Designing a minibinder for a macro domain-containing protein

The target is a macro domain-containing protein from Thomasclavelia spiroformis.

Target sequence: MNYQHLTEVKLKAKYIIHAVGPIYRDGKHGEREILEAAYRNSLLLAKQYKLRSIAFPLISSGIYGYPYNEALEVAKETINKFLIDNDIDVYLVLYR

Starting binder sequence: MVDVIPADDDDDDGVVVASDPWLYRRMLDPEAGSERLVLRLRYEDGRLKAYARKSSATAEEVREVLDAFGYSVSDVEYDGDTIVLYLDV

Predicted starting complex, target first:
Amino acid sequence: MNYQHLTEVKLKAKYIIHAVGPIYRDGKHGEREILEAAYRNSLLLAKQYKLRSIAFPLISSGIYGYPYNEALEVAKETINKFLIDNDIDVYLVLYR
Amino acid sequence: MVDVIPADDDDDDGVVVASDPWLYRRMLDPEAGSERLVLRLRYEDGRLKAYARKSSATAEEVREVLDAFGYSVSDVEYDGDTIVLYLDV
């Protein structure tokens, strides 16, 4: 059985942020720094707009080719540092 | 490269981050994806917490995802249909 999300959180949004992460090559073309900036800049915009929440996919995972575990680590580090100093809900939306 | 675009839904002061329009639609529409897991993360009361719905995942499944993130889950509580996981940073 692989359909488990229909009864869970409905995300609603006042704004959409288009955050373009890197197309992954080999990790030696600044991909990590670009991915970190995508998260950080989006979080800073949410703060600037005084929004109560921000929802992220795993940026650059999937067709952009960023390895799943590495993308998770970047997301975690960037989001965690931001949350300690900022009162906001961060939703992480994952697809298994 | 970050653009802010007004959405049609103003029920909430939230924002969705998307790398393309099709991802945005899948994130907002629960029927667009097959195995979506939504984790709400917040720093509150001096602690980092994760919240998930019991209807969408078990506490064990949520702990497994959080372990993959490198979090240590120190406690789990239930508040109605909500699973609250306390995280060590």

Every structure and every effect on binding described here is computed by a prediction model rather than measured.

1. Problem: The starting binder is our first reference, the design to beat. Its loop residue D11 rests against target K12. What does D11→G do? Solution: The mutant ranks about the same. Glycine only grazes the lysine, so the aspartate's contact seems dispensable.

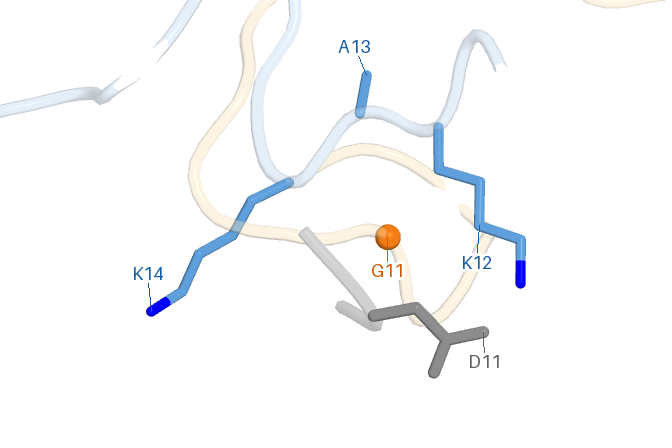
D11→G beside target K12, A13 and K14, with the old side chain gray, the new one orange and target residues blue. Here and below, any dashes link polar atoms that lie close in one sampled model; only those that persist from model to model count as bonds in the text.

2. Problem: Binder strand residues A18 and L41 form backbone hydrogen bonds, the first with target I17 and A19, the second with V90. Loop G70 brushes target K76. How does A18→M/L41→M/G70→Q fare? Solution: The ranking holds level. Both methionines keep those bonds, while M18 adds contact with target H18 and M41 with target I79, V90 and L92. Extra contact need not bring a gain.

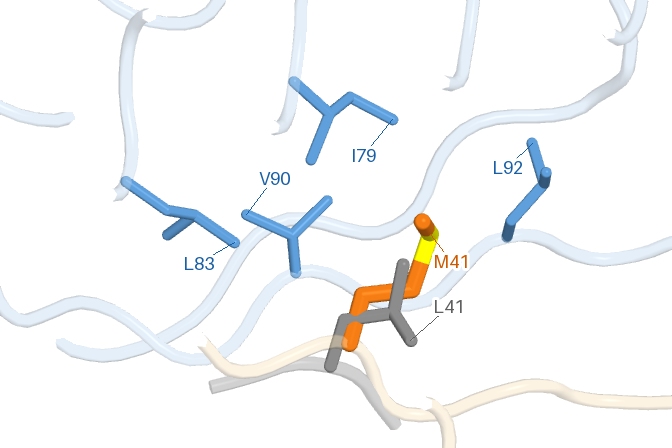
L41→M with target I79, L83, V90 and L92.

3. Problem: V15, in the binder's second strand, nestles among target Y15, I16, I17, L51 and I54. What follows from V15→I? Solution: No real difference is expected. The isoleucine meets target L11, A55 and Y91 instead, and binder V16 inherits several of the old contacts, suggesting that the strand slips along the target.

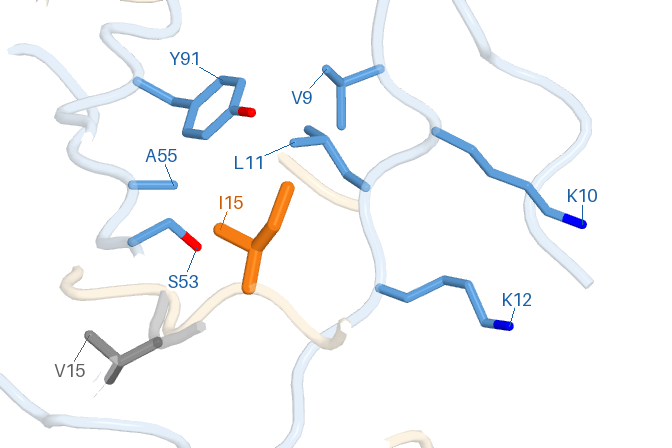
V15→I with target L11, K12, A55 and Y91, the old binder overlaid on the new pose.

4. Problem: Binder loop D9 grazes target K12, strand L39 pairs with the backbone of target L92, and helix F69 touches target L72, K76 and L92. Where does D9→Q/L39→I/F69→W rank? Solution: Alongside the reference. Q9 reaches target A13, I39 keeps the pairing, and W69 trades target K76 for A75. A tie can mean neutral changes or opposing ones.

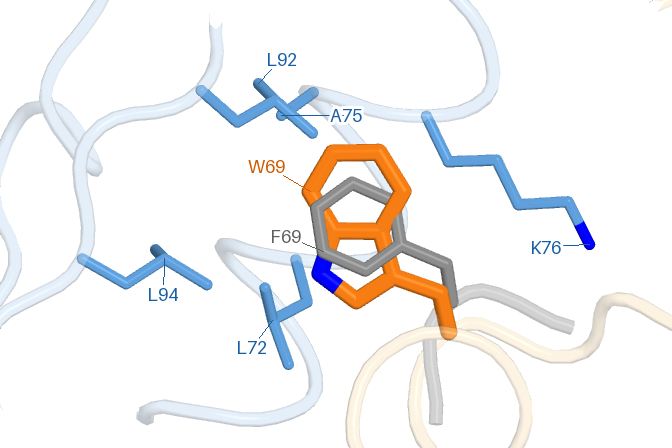
F69→W with target L72, A75, K76 and L92.

5. Problem: In the binder, strand D3 skims target I16 and H18, helix Y24 leans on target I16, and strand V38 contacts target V9, Y91 and V93. What about D3→E/Y24→F/V38→Y? Solution: It is expected to hurt. Although E3 gains hydrogen bonds, Y38 loses target Y91, and binder R36 loses its bond to target V9. Tyrosine may be too bulky here, but its effect is not isolated.

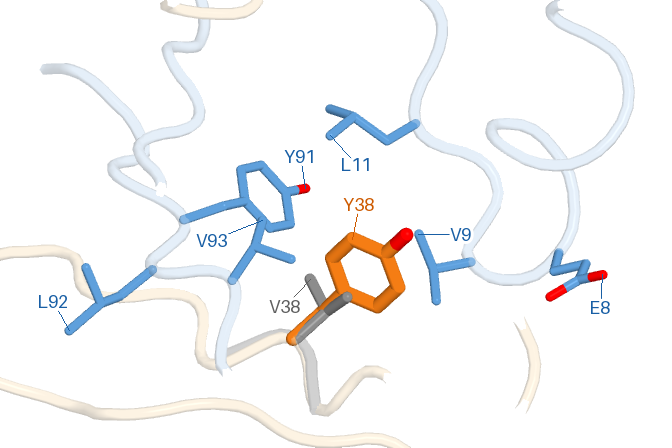
V38→Y with target V9, Y91 and V93.

6. Problem: Binder strand residues I5 and L41 meet target I16 and V90 respectively, and loop S56 brushes target E8. How does I5→V/L41→K/S56→L compare? Solution: It ranks far lower, and the binder cannot be placed reliably. One plausible cause is the lysine's charge beside hydrophobic target I79 and V90.

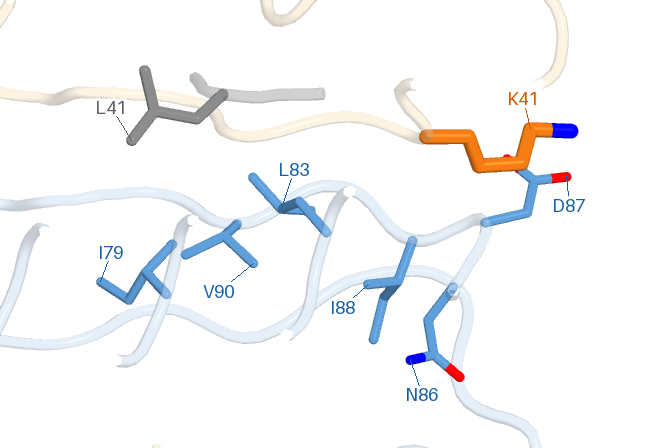
L41→K, overlaid on the earlier design's pose, with target I79, L83 and V90.

7. Problem: Binder loop residues M1 and D9 lightly touch target H18 and K12 respectively, while strand G14 pairs with target K14 and Y15. What comes of M1→F/D9→I/G14→S? Solution: The rank hardly moves. I9 finds target Y91, and S14 preserves the backbone bonds, which apparently do not require glycine.

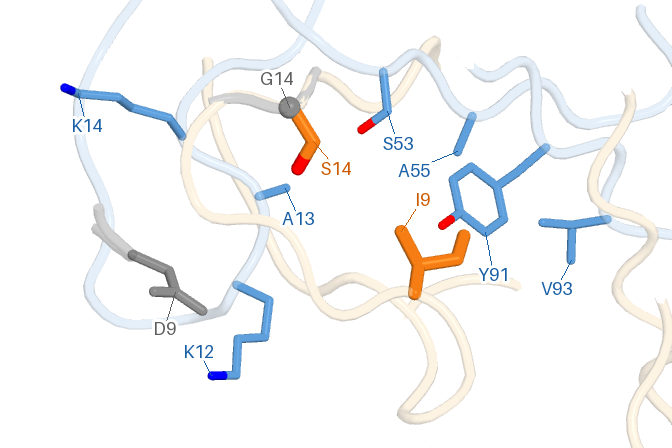
G14→S and D9→I with target K12, K14, S53 and Y91.

8. Problem: Along the strand from G14, binder V17 lies against target I17, I54 and F56, while helix R26 contacts target Y95. What would G14→H/V17→I/R26→E do? Solution: It is expected neither to help nor to hurt. The isoleucine adds packing with target A55 and P57, H14 trades its bond to target Y15 for one to S53, and E26 retains only a backbone bond. Gains and losses may balance.

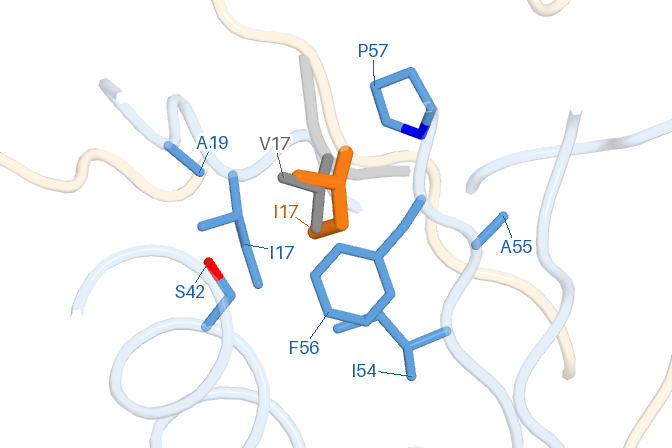
V17→I with target I17, I54, F56 and P57.

9. Problem: L39, in the binder's third strand, pairs with target L92. What does L39→I do alone? Solution: It ranks far higher and becomes the reference. The pairing persists, binder L41 now presses on target L92, and binder S34 and S56 bond to target R96. Isoleucine's branched side chain favors strands and may steady this one, though its own contacts do not explain the gain. The accompanying changes in mutant 4 probably masked the benefit.

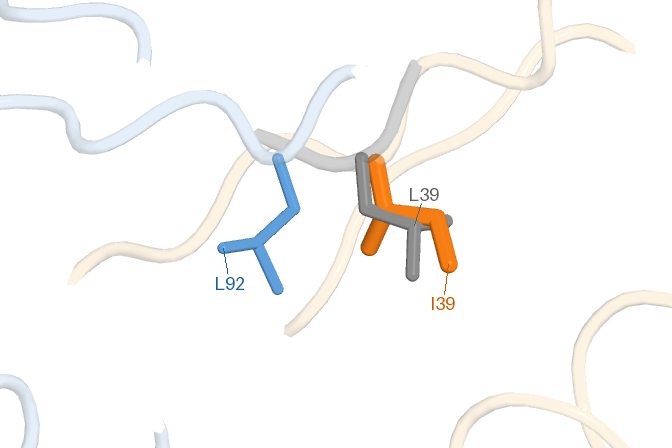
L39→I with target L92.

10. Problem: In the new reference, binder I5 pairs with target I16 and touches target H18. How does I5→K fare? Solution: It ranks about level. The lysine gives up both contacts and merely skims target K14 and Y15, so this part of the first strand seems forgiving.

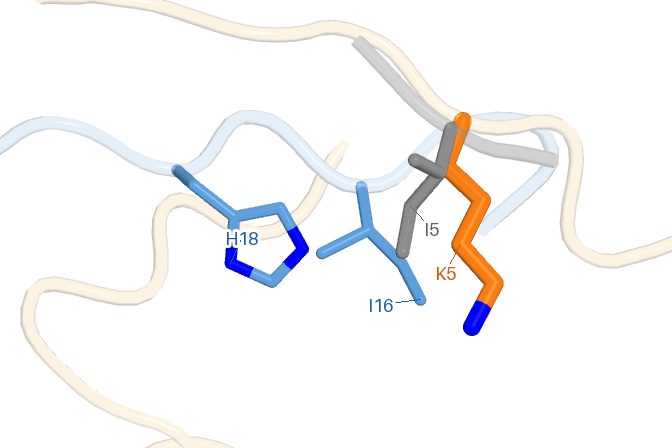
I5→K with target I16 and H18.

11. Problem: In the binder's first strand, D3 pairs with target H18 and P6 grazes target K14 and Y15. Helix E61 forms a salt bridge with target R96. What of D3→P/P6→E/E61→D? Solution: This mutant ranks lower. D61 keeps the bridge and E6 gains hydrogen bonds, but P3 loses the pairing while settling against target I17, A19 and N41. Proline's lack of an amide hydrogen may contribute.

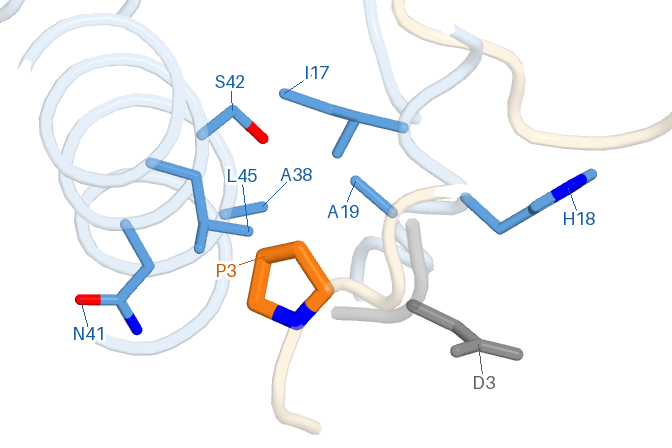
D3→P with target I17, H18, A19 and N41.

12. Problem: Binder D9 brushes target K12, A13 and K14, and binder R26 rests on target Y95. Where does D9→E/R26→Y land? Solution: Roughly even with the reference. Y26 scarcely reaches target Y95, and binder M27 loses its bond there. A new backbone bond from binder M1 to target V20 may compensate.

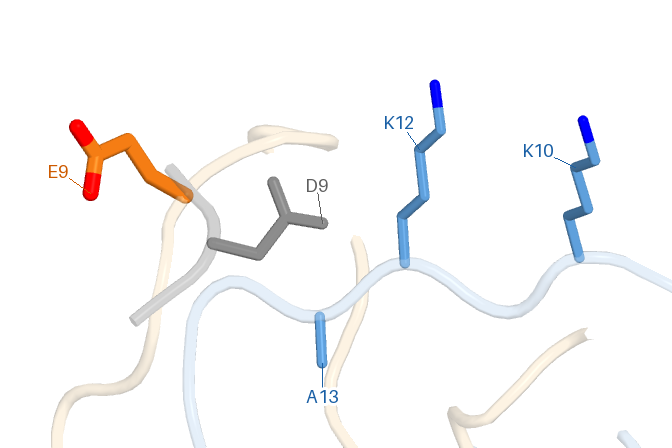
D9→E with target K10, K12 and A13.

13. Problem: L37, in the binder's third strand, pairs with target L94. What is the effect of L37→Q? Solution: The change is expected to hurt. The pairing survives, but binder R26 loses its packing and M27 its bond with target Y95, and binder S34 loses its bond to target R96. Polar glutamine may support this region less well than leucine.

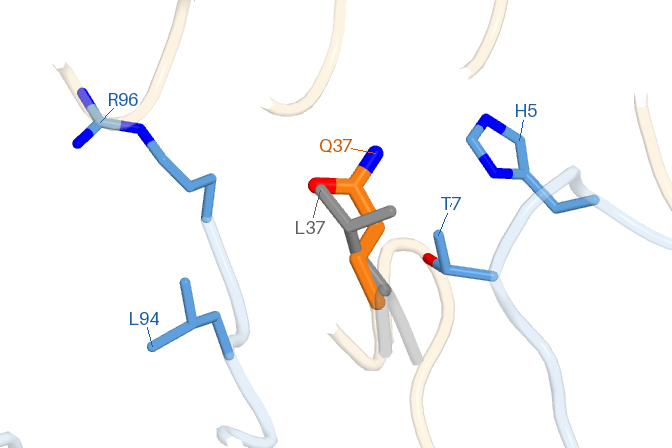
L37→Q with target H5, T7, L94 and R96.

14. Problem: From the binder's helices, M27 reaches target A55, P57 and V93, and F69 covers target L72, L92 and L94. How does M27→L/F69→L compare? Solution: It ranks lower. L27 loses target A55 and P57, while L69 exchanges target L94 for K76. Leucine may lack methionine's reach or phenylalanine's breadth, and either change could be responsible.

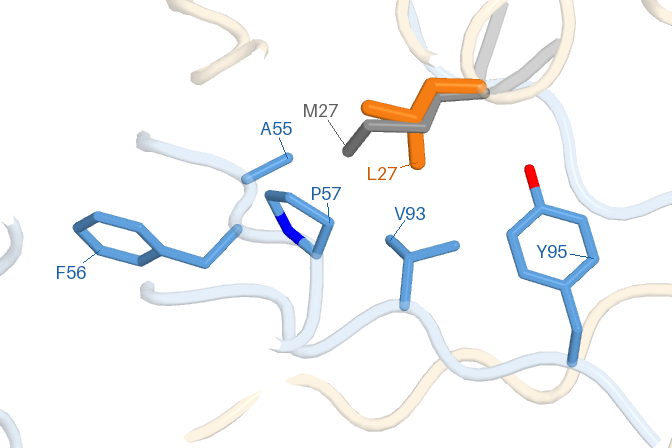
M27→L with target A55, P57, V93 and Y95.

15. Problem: In the binder's loops, A7 pairs with target K14 and touches target Y15 and I16, while D11 and S55 graze target K12 and T7 respectively. What does A7→Y/D11→G/S55→R bring? Solution: It is expected to help, and all three changes enter the reference. Y7 keeps the same partners, binder D8 and D12 gain backbone bonds to target K14, and R55 brushes target H5 and L6. The loop around position 11 may sit better, although D11→G alone makes no difference in mutant 1.

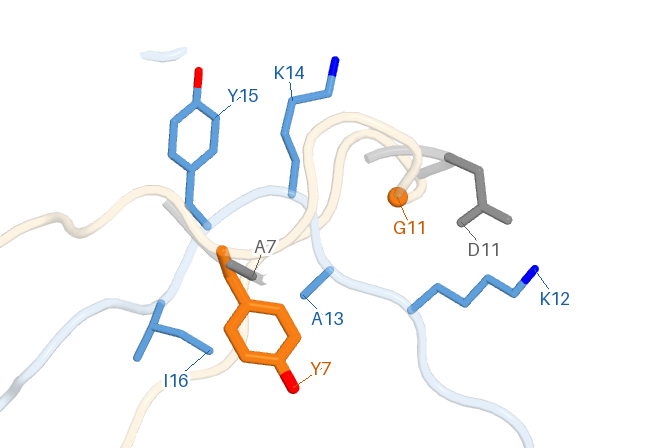
A7→Y and D11→G with target K12, K14, Y15 and I16.

16. Problem: Binder E61 bridges to target R96, and loop Y71 lies on target K76 and N80, hydrogen bonding to the latter. What follows from E61→L/Y71→E? Solution: The mutant ranks far lower. Neither new residue holds a lasting contact with the target. Leucine cannot form a salt bridge and glutamate lacks the ring's packing surface, so both losses may matter.

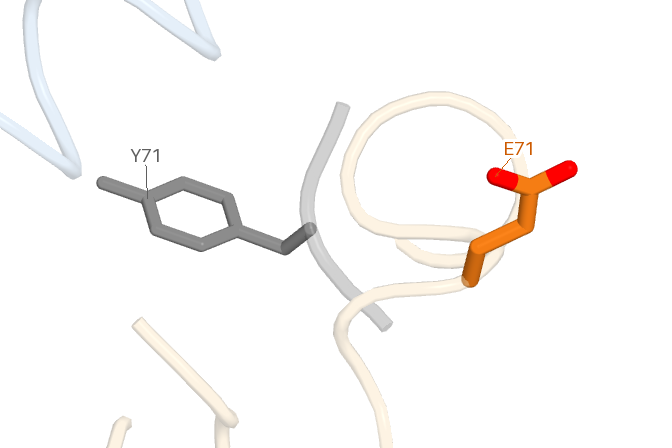
Y71→E, the old binder overlaid on the new pose, with no target residue near enough to draw.

17. Problem: Binder G14 pairs with target K14 and Y15, while neighboring V15 sits among target Y15, I16, I17, L51 and I54. How does G14→M/V15→A fare? Solution: It ranks higher and becomes the reference. Both positions keep their backbone bonds. M14 reaches target L11, A13, S53 and Y91, while A15 still touches target Y15 and I17. Methionine probably fills space that glycine leaves empty, perhaps with alanine making room, but neither is tested alone.

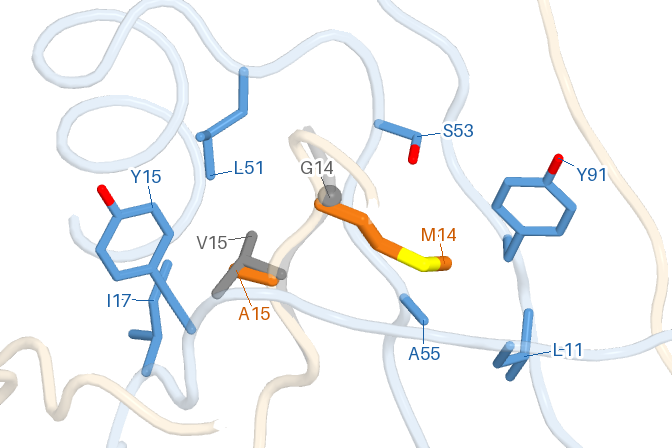
G14→M and V15→A with target L11, Y15, I17, S53 and Y91.

18. Problem: Binder loop D12 pairs with target K12 and K14, L41 contacts target V90 and L92, and S56 bonds to target R96. What about D12→Y/L41→R/S56→G? Solution: It is expected to hurt greatly. Y12 keeps its pairing and R41 bonds to target N80, but binder G56 and S34 make no bond to target R96. As in mutant 6, charge in a hydrophobic patch is a suspect, though both mutants also replace S56.

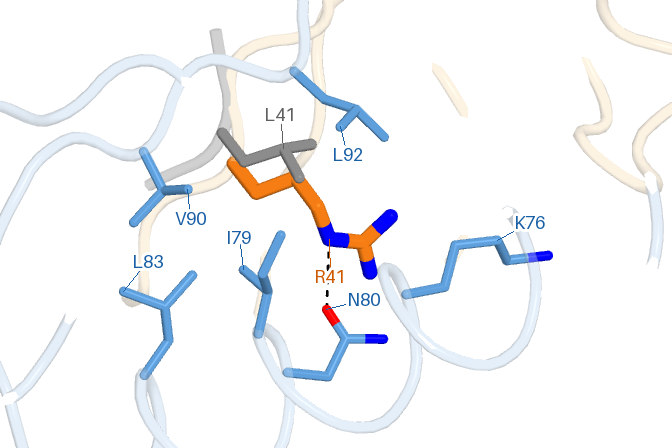
L41→R with target I79, N80, V90 and L92.

The best design is mutant 17, which carries A7→Y/D11→G/G14→M/V15→A/L39→I/S55→R. It ranks far higher than the start, and its interface is predicted with confidence.

Final binder sequence: MVDVIPYDDDGDDMAVVASDPWLYRRMLDPEAGSERLVIRLRYEDGRLKAYARKRSATAEEVREVLDAFGYSVSDVEYDGDTIVLYLDV

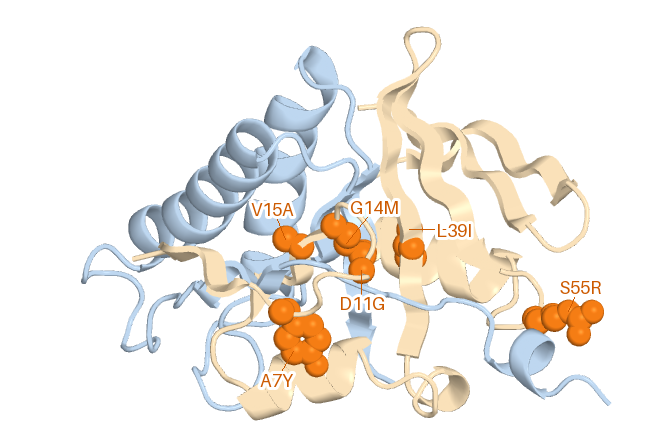
The final complex, with the target pale blue, the binder pale orange and side chains that differ from the start as orange spheres.

What does this target want? The predictions favor binder strands that pair with its backbone: positions 14 to 18 between the target stretches K14 to A19 and S53 to A55, and positions 37 to 41 along target V90 to L94. These strands do best with nonpolar side chains facing the target's hydrophobic patches. Isoleucine at binder position 39 has the clearest support, joined by leucine at 37 and 41, valine at 38, and methionine at 14 together with alanine at 15.

Around the strands, the favored design keeps long, flexible M27 against target P57 and V93, and aromatic F69 and Y71 against the target helix spanning L72 to N80. Binder R40 and R42 meet acidic target D89, while binder S34, S56 and E61 hold target R96.

The predictions disfavor glutamine at binder position 37. Less certainly, because these changes come in groups, they also disfavor positive charge at 41, proline at 3, tyrosine at 38, leucine at 27 and 69, and giving up the contacts of S56, E61 and Y71.